The target was chicken prolyl 3-hydroxylase 1 (P3H1), a collagen-modifying enzyme, in a sequence that may represent a single domain. Its site consisted mostly of loops, mixing charged residues with prolines and other nonpolar side chains.

Target: SHLVCRTAIDEKQEGRSDNSHEVHVDNCILNAEALVCVKEPPAYTFRDYSAILYLNGDFEGGAFYFTELDAKTQTAEVQPQCGRAVGFSSGSENPHGVKAVTKGQRCAIALWFTL

Starting antibody Fv: VH: QVQLQQSGPRLVRPSQTLSLTCAISGDSVSSNSAAWSWIRQSPSRGLEWLGRTYYRSKWYNDYAVSVKSRITVNPDTSRNQFTLQLNSVTPEDTALYYCARDYPEWYAFDIWGQGTLVTVSS VL: QSALTQPASVSGSPGQSITISCTGTSSDVGGYNYVSWYQQHPDKAPKVLLYEVSNRPSGVSSRFSGSKSGNTASLTISGLQAEDQADYHCSSYTSSKTYVFGGGTKLTVL

Computed backbone of the complex, before any changes:
Amino acid sequence: SHLVCRTAIDEKQEGRSDNSHEVHVDNCILNAEALVCVKEPPAYTFRDYSAILYLNGDFEGGAFYFTELDAKTQTAEVQPQCGRAVGFSSGSENPHGVKAVTKGQRCAIALWFTL
Amino acid sequence: QVQLQQSGPRLVRPSQTLSLTCAISGDSVSSNSAAWSWIRQSPSRGLEWLGRTYYRSKWYNDYAVSVKSRITVNPDTSRNQFTLQLNSVTPEDTALYYCARDYPEWYAFDIWGQGTLVTVSS
Amino acid sequence: QSALTQPASVSGSPGQSITISCTGTSSDVGGYNYVSWYQQHPDKAPKVLLYEVSNRPSGVSSRFSGSKSGNTASLTISGLQAEDQADYHCSSYTSSKTYVFGGGTKLTVL
Repeated sequence: SHLVCRTAIDEKQEGRSDNSHEVHVDNCILNAEALVCVKEPPAYTFRDYSAILYLNGDFEGGAFYFTELDAKTQTAEVQPQCGRAVGFSSGSENPHGVKAVTKGQRCAIALWFTL
Repeated sequence: QVQLQQSGPRLVRPSQTLSLTCAISGDSVSSNSAAWSWIRQSPSRGLEWLGRTYYRSKWYNDYAVSVKSRITVNPDTSRNQFTLQLNSVTPEDTALYYCARDYPEWYAFDIWGQGTLVTVSS
Repeated sequence: QSALTQPASVSGSPGQSITISCTGTSSDVGGYNYVSWYQQHPDKAPKVLLYEVSNRPSGVSSRFSGSKSGNTASLTISGLQAEDQADYHCSSYTSSKTYVFGGGTKLTVL
């Protein structure tokens, strides 16, 4: 498991637009230009399932989203909510990222499972 | 806390082999979640990644094209360390050498050794 | 010569914002979201500021932010402070399973 927290700039959401976590895949190395995800070491090829558990919901922005292999075409989005979990297979079918946190602090636990 | 401590000679003659050692505390050289890199720095070339070793059911190496004919990076599990060997050195190999933990979750170097200045001179 | 292009130097005044660029190719910066930035003070080892283009490790000030567009990644430092005076290096993962670094940028504050 892994605790991840991302904080917006306190004074205000100073137009911050950078994603809190850029699009990636948990068990392979994504090349979004070539539209391939290479499942080989040193990537964590042993990850079969992933989960994100939100520890709080008192922030703005920070949505978890899925994309196509191009890392740009959004296919789904999950709004953060305290106690909400997002589970998905760790492979190339689920590229994902986290949008910018525009107010407050987003905290989540990432979990990985091997079958 | 994970720490990397370097050792090795600071003067090497041309055509000889440069050998450096990086000792790991707080982590294992055979960790399935890390990789172990050597990086060097010179005024003329800046930072230059040289190569790495890592364990994923077996040992792997990746080396920079510029040095791959001369470089070997080896783990030593009994001493929990990894070494750099760079053969046939020239004065162009004079640099400040760092070992670093290559954290594959980030594909970046999150822990660095203290650096060892190696001079290649006759 | 470095594989990634950075400006050799940049300067700014306290309180200002500055941006340092890092230009590569589709085989590194363009193809992968594995761009990282390092701060290096004199006589010190580099310290990671950002990974995965824009992610900050614990303990790194939110004044540091990152982005990329095409083959160019950018580090922005807002609210410049005297202690930000240092060298800054970018790095990218490559299609050959290697890493490349930029040539480094010396930031002068005032």

Numbering is sequential within each chain. All structures, and every gain, loss or tie, were computed rather than measured. Each trial was compared with the reference, the best design up to that point.

Trial 1 combined heavy-chain p.Asp62Tyr, p.Trp106Tyr and p.Tyr107Trp, and predicted affinity was lower. In CDR-H3, Trp107 extended the tyrosine's contact with target Ile29 to Pro42 and Ala43, while the other positions made no consistent contact. Light-chain hydrogen bonds to target His24 and Pro41 disappeared. The starting design remained the reference.

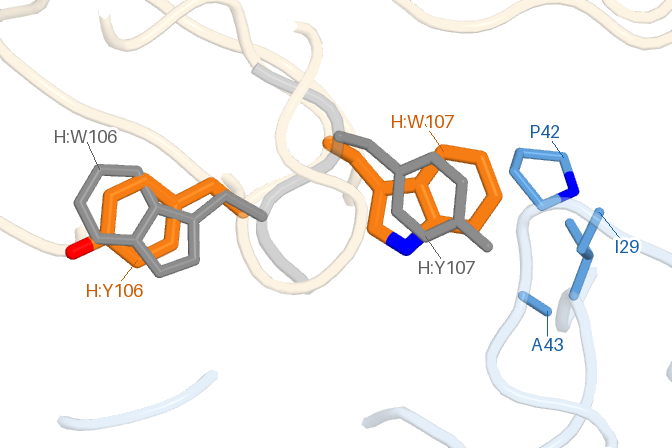
Heavy-chain p.Tyr107Trp and p.Trp106Tyr with target Ile29, Pro42 and Ala43, showing old side chains gray, new ones orange and target residues blue. In every panel, a dashed line is a polar contact in that particular model; some don't hold up in repeat predictions, and the text doesn't count them.

Trial 2, light-chain p.Gly30Gln, p.Tyr32Leu, p.Glu52Tyr and p.Lys97Arg, was less likely to bind, by the model, and was dropped. In CDR-L1, Tyr32 had lain against target Ile29, Leu30 and Asn31, hydrogen-bonding to the last. Leucine, lacking ring and hydroxyl, kept none of this, which may have outweighed Arg97's new salt bridge to target Glu40.

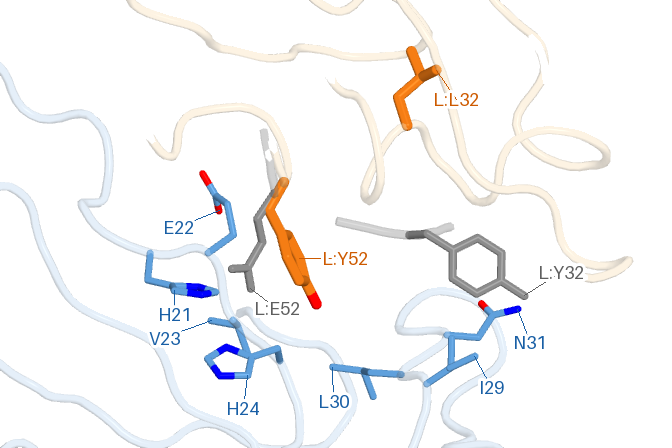
Light-chain p.Glu52Tyr and p.Tyr32Leu with target His21 to His24 and Ile29 to Asn31.

Trial 3 introduced heavy-chain p.Trp106Asp and p.Tyr107Trp with light-chain p.Ser26Arg and p.Arg56Glu, giving slightly higher predicted affinity. Heavy-chain Trp107 again broadened its packing. Light-chain Arg26 paired with target Glu33, and light-chain Glu56 replaced a like-charge encounter with a salt bridge to target Arg16. Any of these could have helped, and all four substitutions entered the reference.

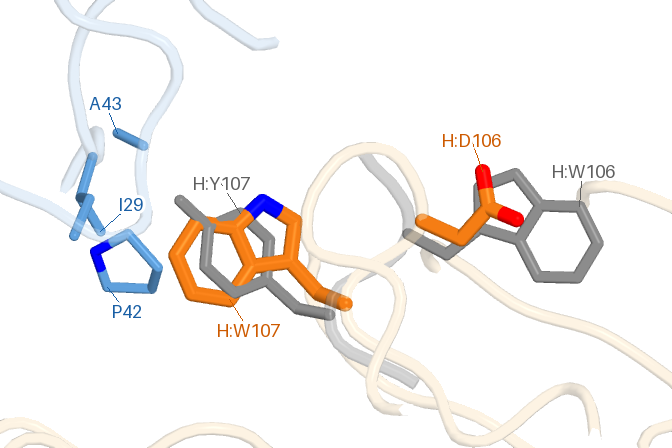
Heavy-chain p.Tyr107Trp and p.Trp106Asp with target Ile29, Pro42 and Ala43.

In trial 4, heavy-chain p.Tyr60Val with light-chain p.Gly31Tyr, p.Asn55Gln and p.Lys97Gln gave far lower predicted affinity and was rejected. The original residues had engaged target Pro41, Ala32, His21 and Glu40, respectively. The variant could not be placed reliably, so the cause remained unresolved.

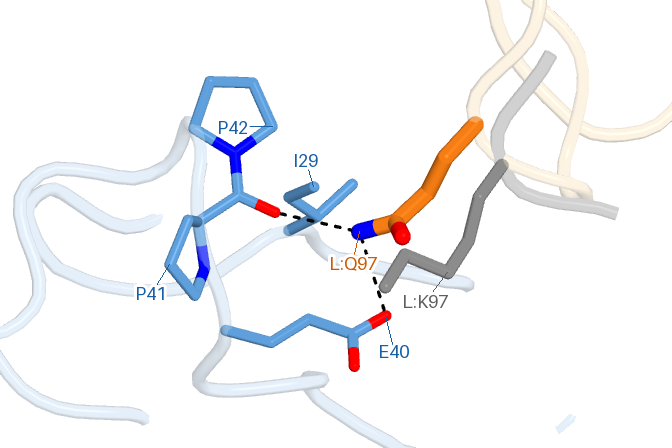
Light-chain p.Lys97Gln with target Ile29, Glu40, Pro41 and Pro42.

Trial 5 made heavy-chain p.Glu105Tyr and p.Asp106Glu; predicted affinity was lower, and neither was kept. Tyr105 preserved the contacts with target Tyr44 and Trp112 but merely rested against target Arg47, where glutamate had formed a salt bridge. With position 106 still unengaged, the lost charge pair was the likelier cause.

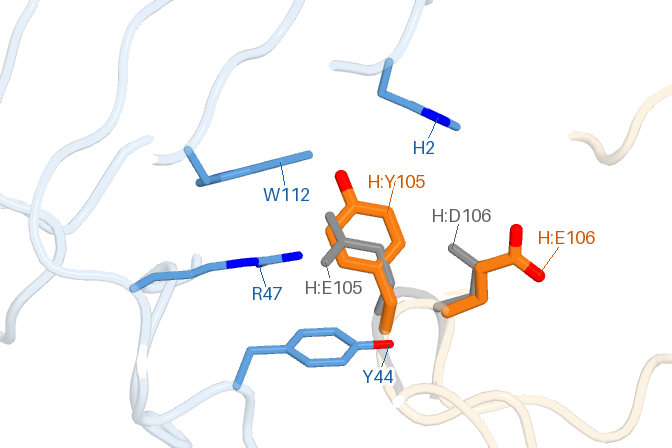
Heavy-chain p.Glu105Tyr and p.Asp106Glu with target Tyr44, Arg47 and Trp112.

Trial 6 joined heavy-chain p.Tyr54Ile to light-chain p.Tyr32Ser, p.Val53His and p.Tyr93Trp. By the model it was far less likely to bind, and the reference stood. No trustworthy arrangement emerged. Removing aromatic rings from both the target's Pro41–Pro42 pair and its Ile29–Asn31 stretch was a plausible explanation.

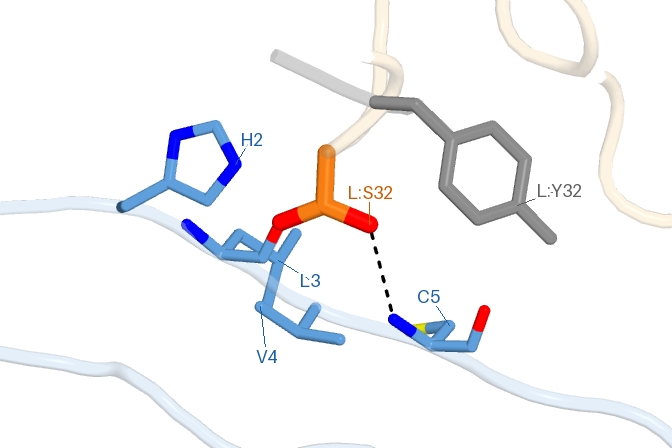
Light-chain p.Tyr32Ser with target His2 to Cys5, the old binder overlaid on the new pose.

Trial 7 brought heavy-chain p.Asp106Tyr and light-chain p.Arg26Ser, p.Glu56Arg and p.Tyr93Trp. Predicted affinity was slightly higher, making this the reference. In CDR-L3, Trp93 reached target Pro42 as well as Ile29, although the reversions surrendered the salt bridges to target Glu33 and Arg16. Those charge pairs therefore appeared dispensable.

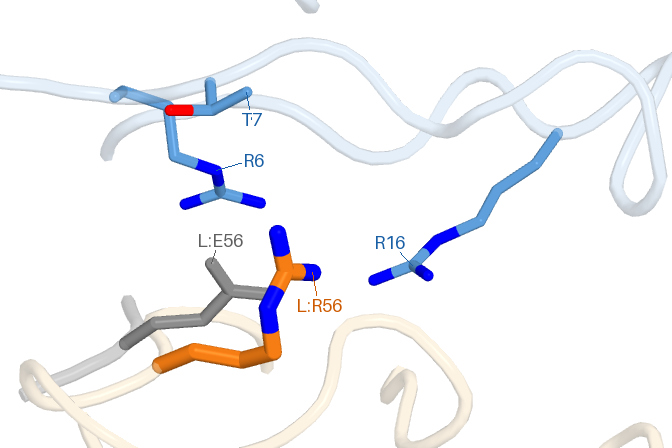
Light-chain p.Glu56Arg with target Arg6, Thr7 and Arg16.

Trial 8 tested light-chain p.Arg56Tyr alone, leaving predicted affinity about the same. The CDR-L2 arginine had sat near target Arg6 and Arg16, whereas tyrosine leaned on Arg6. The apparent repulsion probably cost little, and arginine stayed.

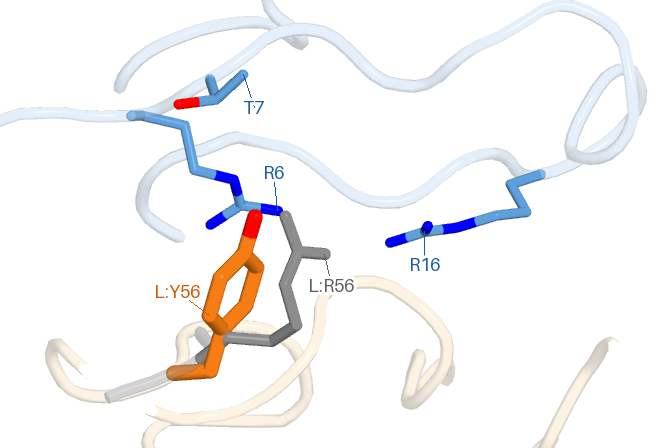
Light-chain p.Arg56Tyr with target Arg6, Thr7 and Arg16.

Heavy-chain p.Ser33Tyr, in trial 9, yielded slightly higher predicted affinity and was adopted. This CDR-H1 position kept its backbone hydrogen bond and packing with target Tyr44, and the ring additionally reached target Phe46. As a lone substitution it earned the credit, probably through wider aromatic contact.

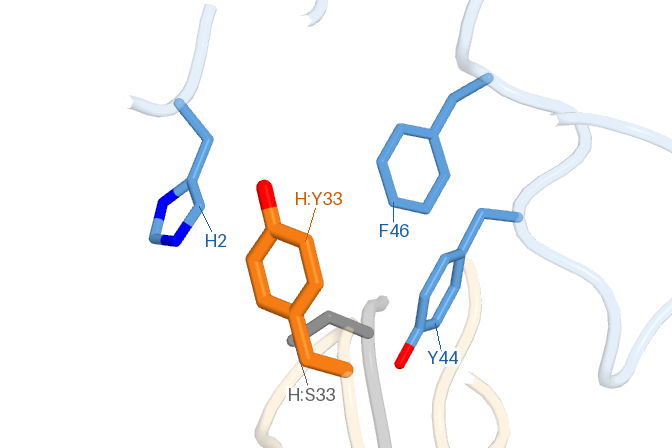
Heavy-chain p.Ser33Tyr with target His2, Tyr44 and Phe46.

Trial 10, heavy-chain p.Tyr33Glu with light-chain p.Asn55Tyr and p.Arg56Glu, was about as likely to bind, by the model, and was not adopted. Heavy-chain Glu33 lost target Phe46. Light-chain Tyr55 packed against target Val4 and His21 without asparagine's hydrogen bond, and neighbouring Glu56 paired with target Arg16. Gains and losses may have cancelled.

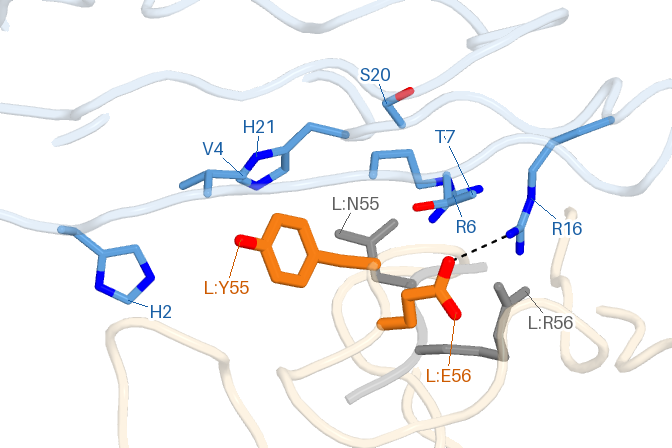
Light-chain p.Asn55Tyr and p.Arg56Glu with target Val4, Arg6, Arg16 and His21.

Trial 11 paired heavy-chain p.Tyr103Trp with light-chain p.Asn55Tyr. Predicted affinity was lower, so the reference held. Either ring at heavy-chain 103 only grazed target Tyr44. Light-chain Tyr55 again met target Val4 and His21. Elsewhere, heavy-chain Glu105 approached the like-charged target Asp26 and light-chain Trp93 left target Pro42, suggesting an indirect penalty.

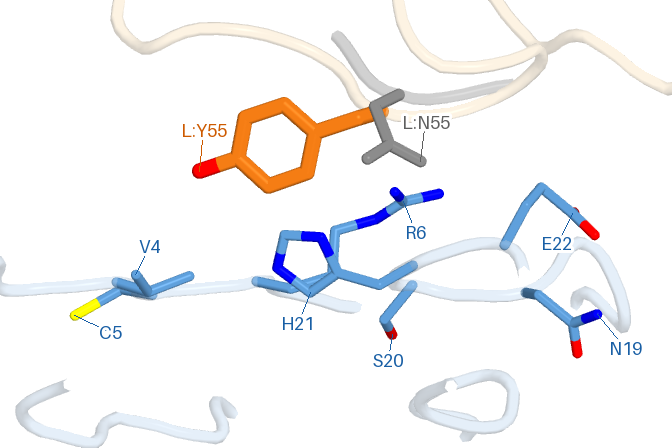
Light-chain p.Asn55Tyr with target Val4, Arg6 and His21.

With heavy-chain p.Tyr33Glu and p.Tyr103Trp, trial 12 showed essentially unchanged predicted affinity and was set aside. Contact with target Phe46 vanished, as did light-chain hydrogen bonds to target Asn19 and Asn31, while light-chain Arg56 gained a salt bridge to target Asp18. Heavy-chain Trp103 remained peripheral and did not seem consistently harmful.

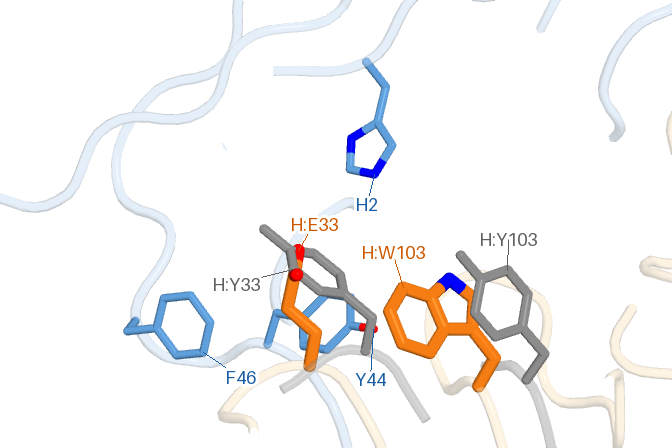
Heavy-chain p.Tyr33Glu and p.Tyr103Trp with target His2, Tyr44 and Phe46.

Trial 13 made light-chain p.Arg56Glu and p.Trp93Tyr; predicted affinity stayed level, and the reference was retained. Glu56 recovered the salt bridge to target Arg16, while the smaller Tyr93 kept target Ile29 but lost Pro42. Once more, matching that charge brought no evident net benefit.

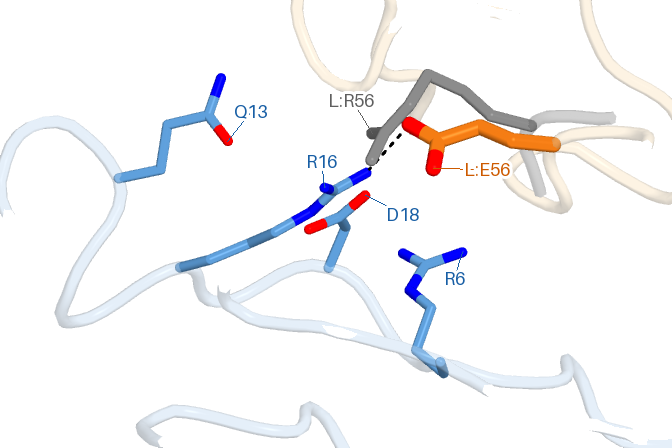
Light-chain p.Arg56Glu with target Arg6, Gln13, Arg16 and Asp18.

Trial 14, light-chain p.Asn55Tyr and p.Trp93Leu, was slightly more likely to bind, by the model, and became the reference. Tyr55 lay against target His21 without the former hydrogen bond, and Leu93 lost target Pro42 and only brushed Ile29. Heavy-chain Arg52 and light-chain Lys97 picked up those respective surfaces. The contacts did not clearly explain the gain.

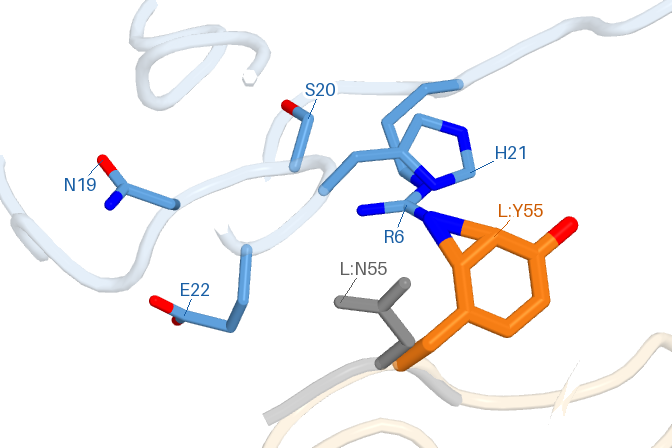
Light-chain p.Asn55Tyr with target Arg6 and Asn19 to Glu22.

Trial 15 combined heavy-chain p.Pro104Lys with light-chain p.Gly30Tyr and p.Tyr55Thr. Predicted affinity was far lower, and none was kept. Light-chain Thr55 hydrogen-bonded to target His21 instead of packing there, and light-chain Tyr30 found no stable partner. Heavy-chain Lys104 still met target Pro42 and Tyr44, but heavy-chain Tyr33 lost its packing against target Tyr44 and Phe46. Losing proline's rigidity or glycine's flexibility might have reshaped the loops.

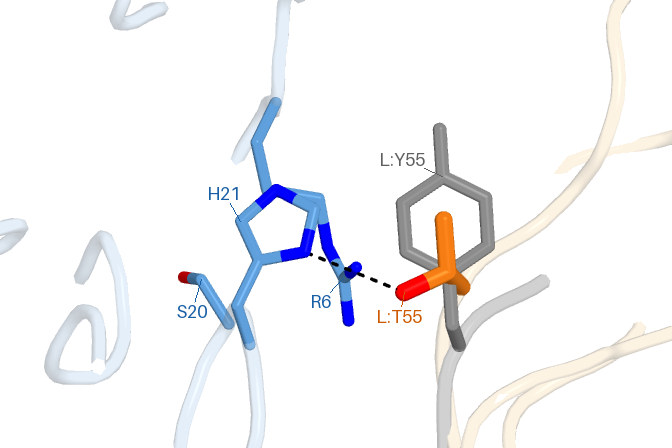
Light-chain p.Tyr55Thr with target Arg6, Ser20 and His21.

The best design overall came from trial 14. Relative to the start, it carried heavy-chain p.Ser33Tyr, p.Trp106Tyr and p.Tyr107Trp with light-chain p.Asn55Tyr and p.Tyr93Leu. Slight steps had accumulated into far higher predicted affinity, with moderate confidence in the modelled interface.

Final design: VH: QVQLQQSGPRLVRPSQTLSLTCAISGDSVSSNYAAWSWIRQSPSRGLEWLGRTYYRSKWYNDYAVSVKSRITVNPDTSRNQFTLQLNSVTPEDTALYYCARDYPEYWAFDIWGQGTLVTVSS VL: QSALTQPASVSGSPGQSITISCTGTSSDVGGYNYVSWYQQHPDKAPKVLLYEVSYRPSGVSSRFSGSKSGNTASLTISGLQAEDQADYHCSSLTSSKTYVFGGGTKLTVL

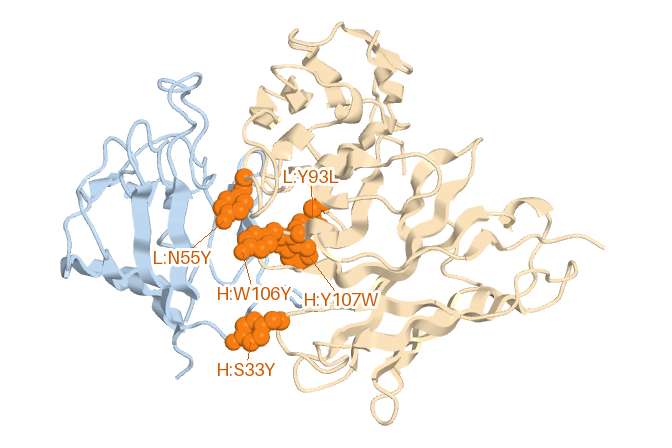
The final complex, with the target pale blue, the binder pale orange and side chains that differ from the start as orange spheres.

The predictions favored ring-shaped side chains over the target's Pro41–Phe46 loop and Ile29–Asn31 stretch: heavy-chain Tyr33, Tyr54, Tyr60, Pro104 and Trp107, plus light-chain Tyr32. Of these, only Tyr33 was tested alone. They also favored an acid at heavy-chain 105 facing target Arg47. Light-chain Lys97 complemented target Glu40, while the value of light-chain Tyr55 against target His21 depended on accompanying substitutions. Heavy-chain 106 and light-chain 56 and 93 tolerated varied side chains, and pairing with target Arg16 offered little. The predictions argued against neutralizing heavy-chain Glu105, and against combinations that stripped the central aromatic rings or replaced heavy-chain Pro104 or light-chain Gly30 or Gly31.